The starting design is a helical minibinder of 63 residues that lays its second and third helices against a DUF3168 domain-containing protein from Selenomonadaceae.

Target sequence: METIELEAQVYTALTNDSALVALLAKGAKSVYHLQAPGDKEDRCPFLVYTPISDVPALAGDDGEISHRVTVRIHITTLDGQYGGIYRQVHRIMEGLGFFRVQAIPYMENGEKTLIVDYRIGVDSTWQQ

Starting design: PSFAEILQAFKDMIRRMIAAGYSERELLEAHIEFPRDNDGLTGAENNIILKAFIQLLREKRAQ

Structure prediction before any mutation:
């Protein structure tokens, strides 16, 4: 499974989940790939997801190497109440086969963000 | 439009972009933006569009 396919699967899984999107300012439209739009009023809460590491080597070595893809998810709020959103994101990402690597609180410009890294290992033995 | 018409429009868009030489990153962005332009799709319908997208990527790679 290639990184682009995983990014499409993550987007669809996050935006399809009614419990998650109900917690976001603009529902499914508050799930952003790579970056959120610039500062706009009433944009919080929102999510951003980004592939950040372990993009597999392609083409010449397939079938022998395990691939590890890490996706970073930002959960950004004004009031710091990201726990409920995190629980939904966590359930969805585990359902896709990811496991959590770390979660780091961060604050910038009055916005309170939880940054969570999720990793999936792709083993070529049975996962074709 | 019916879902069948929406799905065909999506496939046609991706195929035209492939023929025009767009990168897989650009194809992914088009997939992501497509549901935002088509209100009222169900989760099942979004999953069908996802499968079509992945299949078109794999066909492109096999050329």
């Amino acid at each position: 499974m290639e990184t682009i396919e995983l990014e499409a699967q993550v987007y669809t899984a996050l935006t399809n989940d009614s419990a998650l999107v109900a917690l976001l300012a603009k529902g499914a439209k508050s799930v952003y790939h790579l970056q959120a739009p610039g500062d706009k009023e009433d944009r919080c809460p929102f999510l951003v997801y980004t592939p950040i590491s372990d993009v597999p080597a392609l083409a010449g070595d397939d079938g022998e190497i395990s691939h590890r893809v890490t996706v970073r998810i930002h959960i950004t709020t004004l009031d710091g109440q990201y726990g409920g959103i995190y629980r939904q994101v966590h359930r969805i990402m585990e359902g896709l086969g990811f496991f959590r690597v770390q979660a780091i609180p961060y604050m910038e410009n009055g916005e309170k963000t939880l940054i969570v890294d999720y990793r999936i290992g792709v083993d070529s033995t049975w996962q074709q | 439009p019916s879902f069948a018409e929406i799905l065909q429009a999506f496939k046609d868009m991706i195929r035209r972009m492939i023929a025009a030489g767009y990168s897989e990153r650009e194809l992914l962005e088009a997939h992501i933006e497509f549901p935002r332009d088509n209100d009222g799709l169900t989760g099942a319908e979004n999953n069908i569009i996802l499968k079509a997208f992945i299949q078109l990527l794999r066909e492109k790679r096999a050329q």

The binder's Leu28, His31, Leu50 and Phe53 gather around Ala8 on a target helix, while its Ile32 rests against the target's Tyr11 and His33. Hydrogen bonds and salt bridges surround this patch. Every structure and outcome here reflects a prediction model's view of the interface, with nothing measured in a lab. Each step edits the template, meaning the best design so far, which at first is the starting design.

Q: The binder's Asn46, on helix 3, hydrogen bonds to the target's Asn16. What does Asn46 to Leu do?

A: Predicted binding is much weaker, so the template stays as it is. Leucine only grazes the target's Thr12 and Asn16, and the binder's Asn47 loses its own hydrogen bond to Asn16. Removing one amide seems to unravel a small polar network.

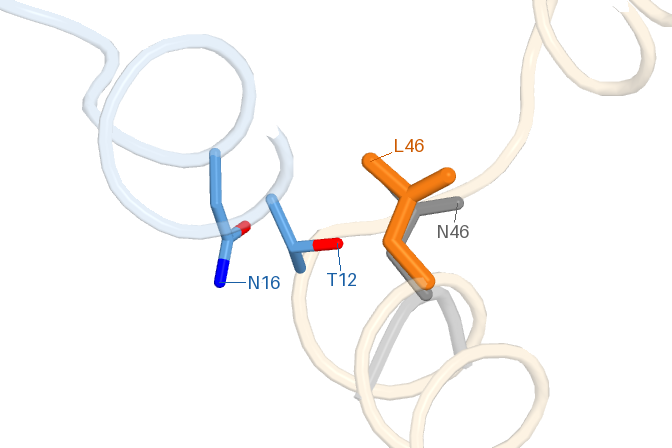
Asn46 to Leu, with the old side chain in gray, the new one in orange and the target's Thr12 and Asn16 in blue. Dashes in these pictures mark polar contacts in a single prediction; the text counts only contacts that most of the models share.

Q: One turn along, the binder's Leu50 lies against the target's Ala8, Gln9 and Thr12. How does Leu50 to Glu fare?

A: It is a far poorer predicted binder and is dropped. Glutamate still meets Gln9 and Thr12 but lets go of Ala8. Placing a charge in this largely nonpolar patch probably costs more than any new contact repays.

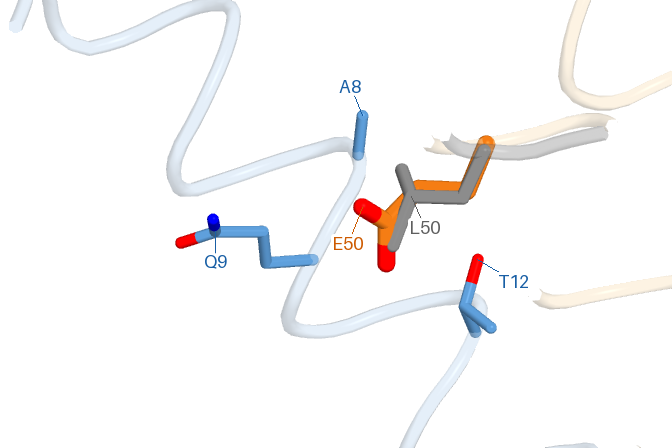
Leu50 to Glu beside the target's Ala8, Gln9 and Thr12.

Q: Leu57, on the binder's helix 3, just brushes the target's Ile4 and Glu5. What about Leu57 to Trp?

A: This edit is predicted to destabilize the complex greatly, and leucine stays. The variant has no reliable placement on the target, so its contacts cannot be read. The indole ring may simply be too bulky.

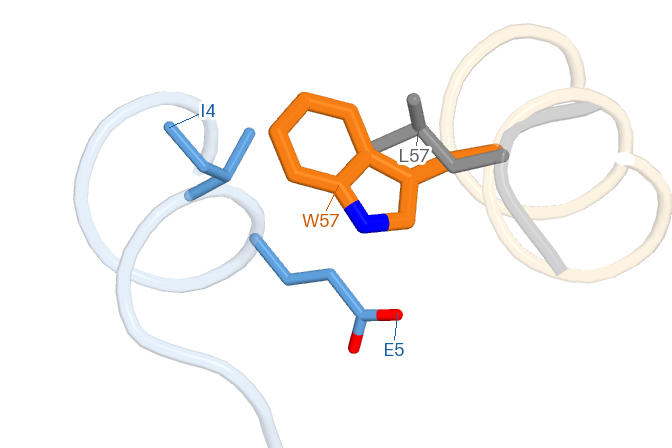
Leu57 to Trp, overlaid on the template's pose, with the target's Ile4 and Glu5.

Q: On helix 2, the binder's His31 leans on the target's Ala8. What follows from His31 to Val?

A: Much weaker predicted binding, so the edit is discarded. Valine makes no lasting contact with the target. It is probably too short to reach Ala8, and its branching near the backbone is generally unfavorable in a helix.

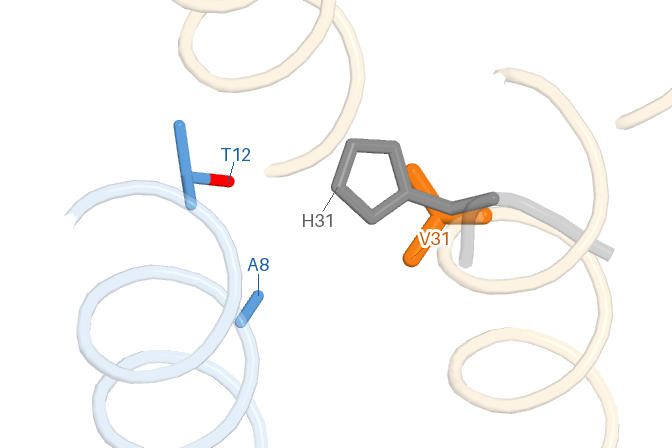
His31 to Val near the target's Ala8 and Thr12.

Q: Next door, the binder's Ile32 nestles against the target's Tyr11 and His33, and its backbone hydrogen bonds to Tyr11. What does Ile32 to Phe do?

A: The result is a far poorer predicted binder, and the template keeps isoleucine. The modelled pose is too uncertain to interpret. One possibility is that a flat, rigid ring fits badly where a compact aliphatic group sits.

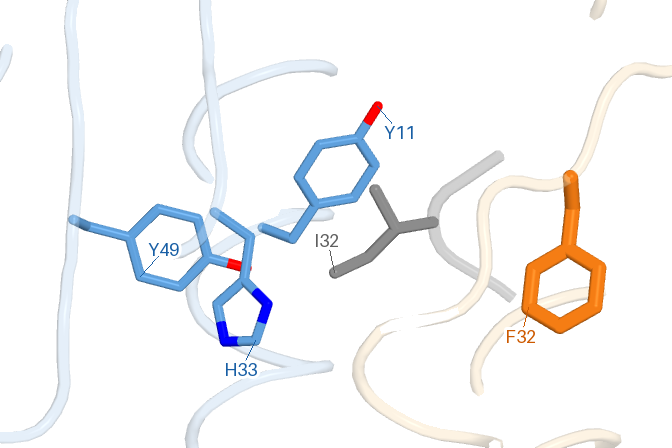
Ile32 to Phe, overlaid on the template's pose, with the target's Tyr11, His33 and Tyr49.

Q: The binder's Arg36, on helix 2, hydrogen bonds to the target's backbone at Lys29 and Val31 and lies along Lys29. How does Arg36 to His turn out?

A: Predicted binding is weaker, and arginine stays. Histidine trades those contacts for a hydrogen bond to the target's Tyr11, and the binder's Arg58 loses its salt bridge to the target's Glu5. Histidine likely lacks the reach to bridge the backbone sites.

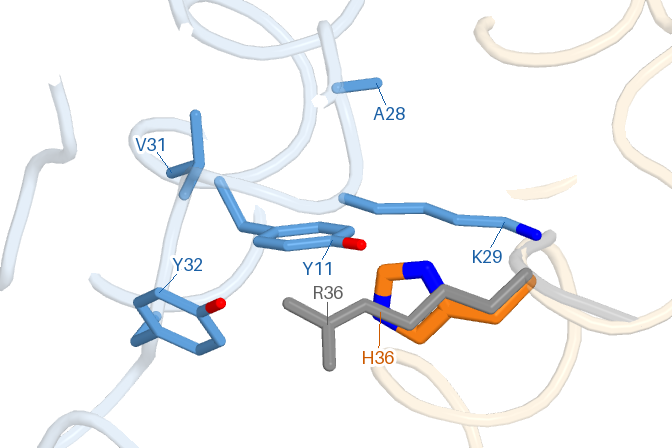
Arg36 to His among the target's Tyr11, Ala28, Lys29, Val31 and Tyr32.

Q: Early in helix 2, the binder's Glu24 has only a glancing contact with the target's Ile4. What comes of Glu24 to Phe?

A: The edit is predicted to destabilize the complex severely and is set aside. The ring does settle against the target's Met1, so the contacts do not explain the loss.

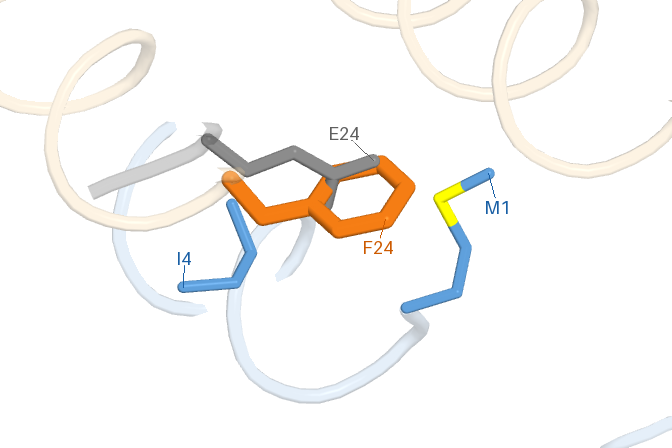
Glu24 to Phe with the target's Met1 and Ile4.

Q: The binder's Arg58, late in helix 3, forms a salt bridge with the target's Glu5. What does Arg58 to Lys change?

A: Predicted binding is about the same, and the template is unchanged. Lysine holds no steady contact, and the backbone hydrogen bond from the binder's Ile32 to the target's Tyr11 disappears. Meanwhile the binder's Phe53 and Leu57 pick up the target's Ile4 and Glu5, respectively. This salt bridge looks dispensable, perhaps because the binder's Arg61 also pairs with Glu5.

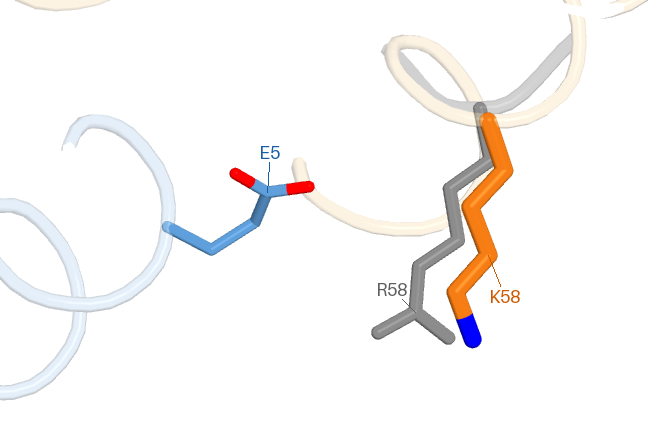
Arg58 to Lys beside the target's Glu5.

Q: From helix 3, the binder's Phe53 presses on the target's Ala8. How does Phe53 to Leu compare?

A: It is a much poorer predicted binder, so phenylalanine remains. Leucine hardly reaches Ala8, and the binder's His31 loses its contact there too. Alanine is so small that the binder probably has to supply the bulk that closes the gap.

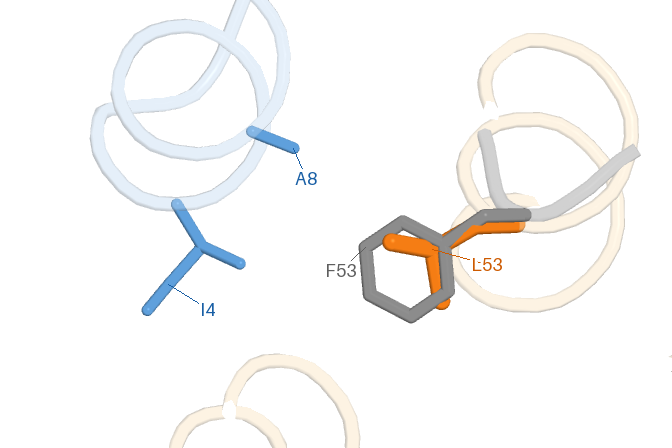
Phe53 to Leu with the target's Ile4 and Ala8.

Q: Back at the binder's Asn46, which hydrogen bonds to the target's Asn16, what does Asn46 to Phe do?

A: Predicted binding is far weaker, and the edit is dropped. The ring rests against Asn16 but cannot replace the hydrogen bond, and the binder's Asn47 again loses its bond as well. Together with leucine, this suggests that the site needs a polar partner.

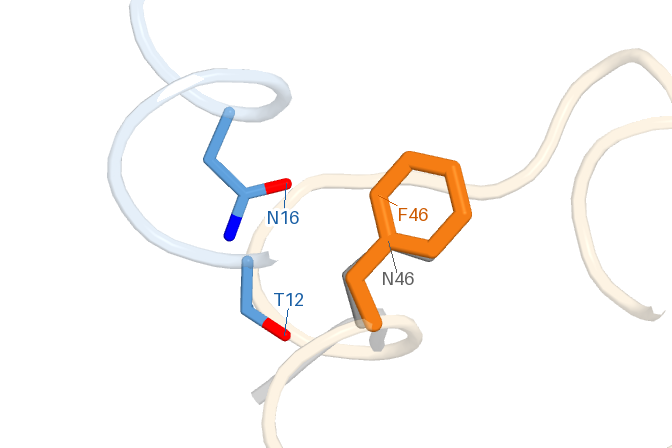
Asn46 to Phe beside the target's Thr12 and Asn16.

Q: The binder's Arg36 holds the target's backbone at Lys29 and Val31. What happens with Arg36 to Tyr?

A: The variant is a poorer predicted binder and is not kept. Tyrosine finds no consistent partner on the target. As with histidine, a ring seems unable to stand in for a long, flexible side chain tipped with hydrogen bond donors.

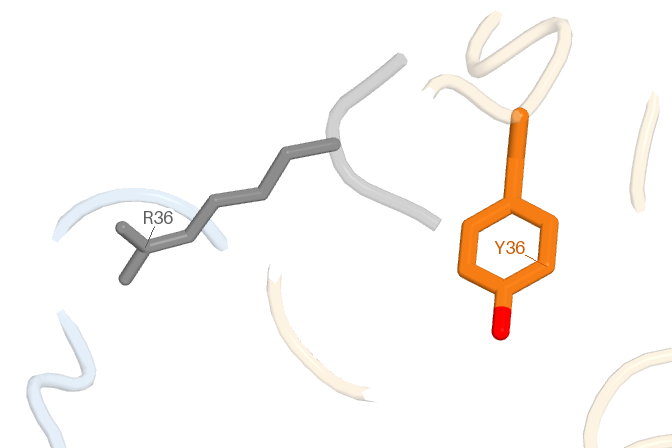
Arg36 to Tyr, with the earlier binder overlaid on the new pose and no target residue near enough to draw.

Q: Ile54, on the binder's helix 3, sits against the target's Glu5 and Gln9. What is the effect of Ile54 to Arg?

A: It is predicted to destabilize the complex strongly, so isoleucine stays. Arginine touches Gln9 and hydrogen bonds to it, but the Glu5 contact goes, as does the salt bridge from the binder's Arg58. A new polar bond apparently cannot repay the lost packing, and neighboring positive charges may repel.

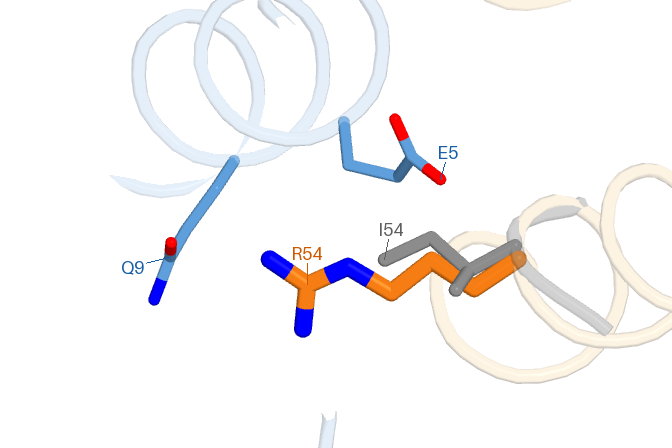
Ile54 to Arg with the target's Glu5 and Gln9.

Q: Returning to the binder's Ile32, set against the target's Tyr11 and His33, how does Ile32 to Tyr do?

A: Predicted binding is weaker, though less so than with phenylalanine, and the template stands. Tyrosine keeps the old contacts and adds packing and a hydrogen bond with the target's Tyr49, but the binder's Leu28 loses touch with His33. The hydroxyl may partly offset the cost of accommodating a ring.

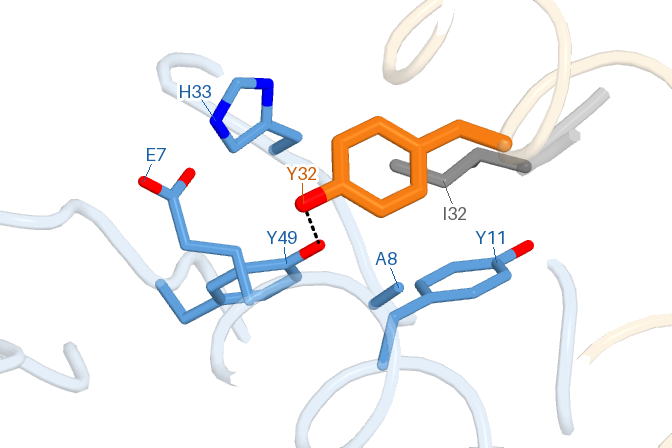
Ile32 to Tyr among the target's Glu7, Ala8, Tyr11, His33 and Tyr49.

Q: The binder's Phe53 meets the target's Ala8. What does adding a hydroxyl, with Phe53 to Tyr, do?

A: It gives a far poorer predicted binder, which is discarded. No trustworthy pose emerges, so there are no contacts to explain why. The hydroxyl might lack room or a hydrogen bond partner.

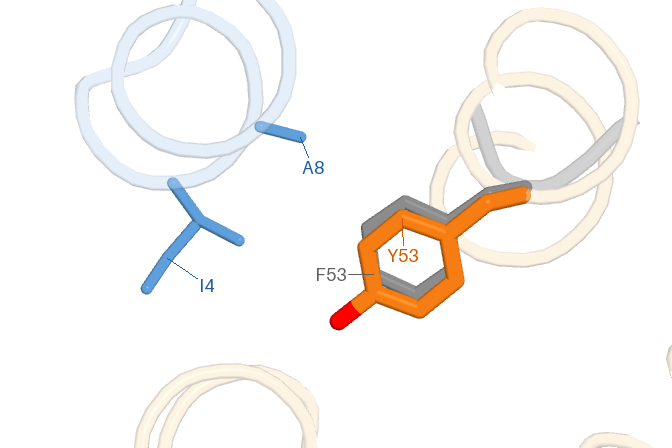
Phe53 to Tyr, overlaid on the template's pose, with the target's Ile4 and Ala8.

Q: The binder's Glu24 only skims the target's Ile4. What about Glu24 to Thr?

A: Predicted binding is weaker, and glutamate stays. Threonine skims Ile4 in the same way. Elsewhere, the binder's Arg61 gains a salt bridge to the target's Glu2, while its Ile32 loses the backbone bond to the target's Tyr11. Since both replacements do worse, glutamate may help indirectly, perhaps by steadying its own helix.

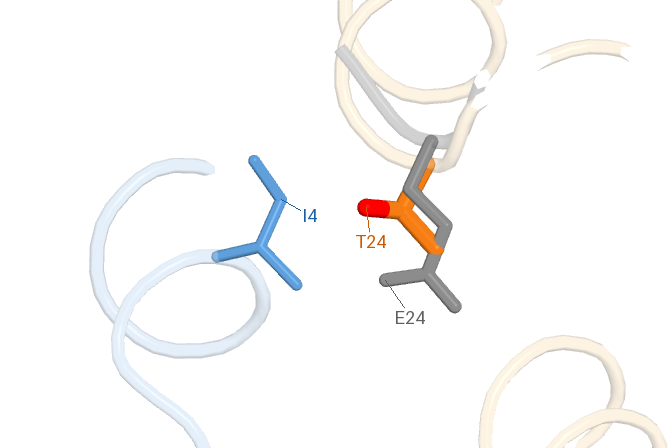
Glu24 to Thr near the target's Ile4.

Q: The binder's His31 rests on the target's Ala8. How does His31 to Phe turn out?

A: Predicted binding is stronger, and this variant becomes the template. Phenylalanine also rests on Ala8, so the contacts alone do not explain the gain. A nonpolar ring probably covers the alanine methyl group better than polar histidine, while keeping the reach that valine lacks.

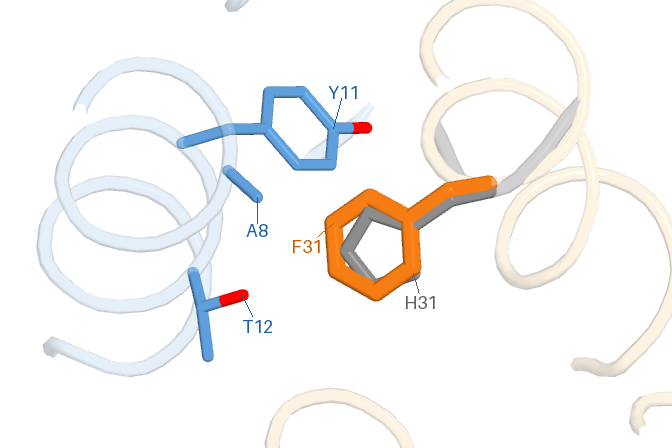
His31 to Phe with the target's Ala8, Tyr11 and Thr12.

Q: In the template, now carrying Phe31, Pro35 sits in helix 2 without any regular target contact. What does Pro35 to Leu do?

A: The edit is predicted to stabilize the complex and is carried forward. Leucine lies against the target's Tyr11, and the binder's Asp39 now meets the target's Lys29, though its Arg61 loses some packing with the target's Glu5. The gain could come from the added nonpolar contact, from relieving a helix of proline, or from both.

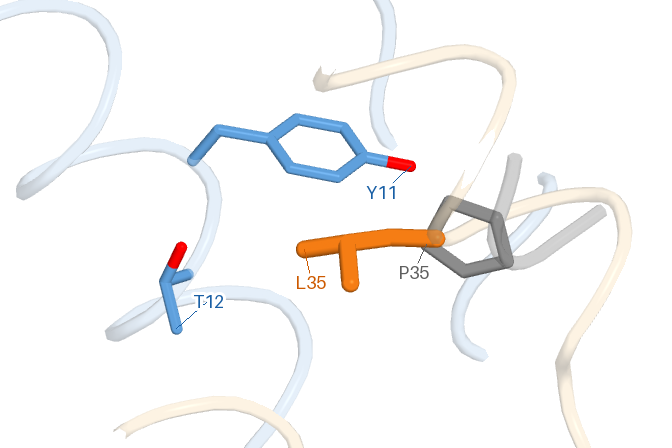
Pro35 to Leu beside the target's Tyr11 and Thr12.

The best design overall combines His31 to Phe with Pro35 to Leu. It is a far better predicted binder than the starting design, and its interface is modelled with confidence.

Final design: PSFAEILQAFKDMIRRMIAAGYSERELLEAFIEFLRDNDGLTGAENNIILKAFIQLLREKRAQ

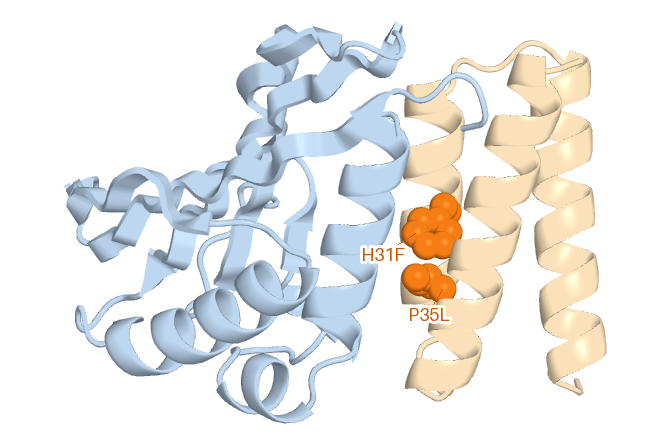
The final complex, with the target in pale blue, the binder in pale orange and the edited side chains, Phe31 and Leu35, as orange spheres.

For this target, the predictions favor a closely fitted nonpolar center. The binder's Leu28, Phe31, Leu50 and Phe53 enclose the target's Ala8, with phenylalanine the best residue tried at 31 and 53. Aliphatic side chains suit binder positions 32 and 35, against the target's Tyr11, and position 54, against its Glu5 and Gln9.

Around that center, they favor specific polar partners: the binder's Asn46 and Asn47 for the target's Asn16, and its Arg36 for the target's backbone at Lys29 and Val31. The binder's Arg25, Arg58 and Arg61 pair with target glutamates, although lysine serves about as well at 58.

The predictions argue against charges at binder positions 50 and 54, hydrophobic residues at 46, rings at 32 and 36, and tryptophan at 57. They also discourage shrinking 31 or 53, adding a hydroxyl at 53, or replacing Glu24 just because it makes so little contact.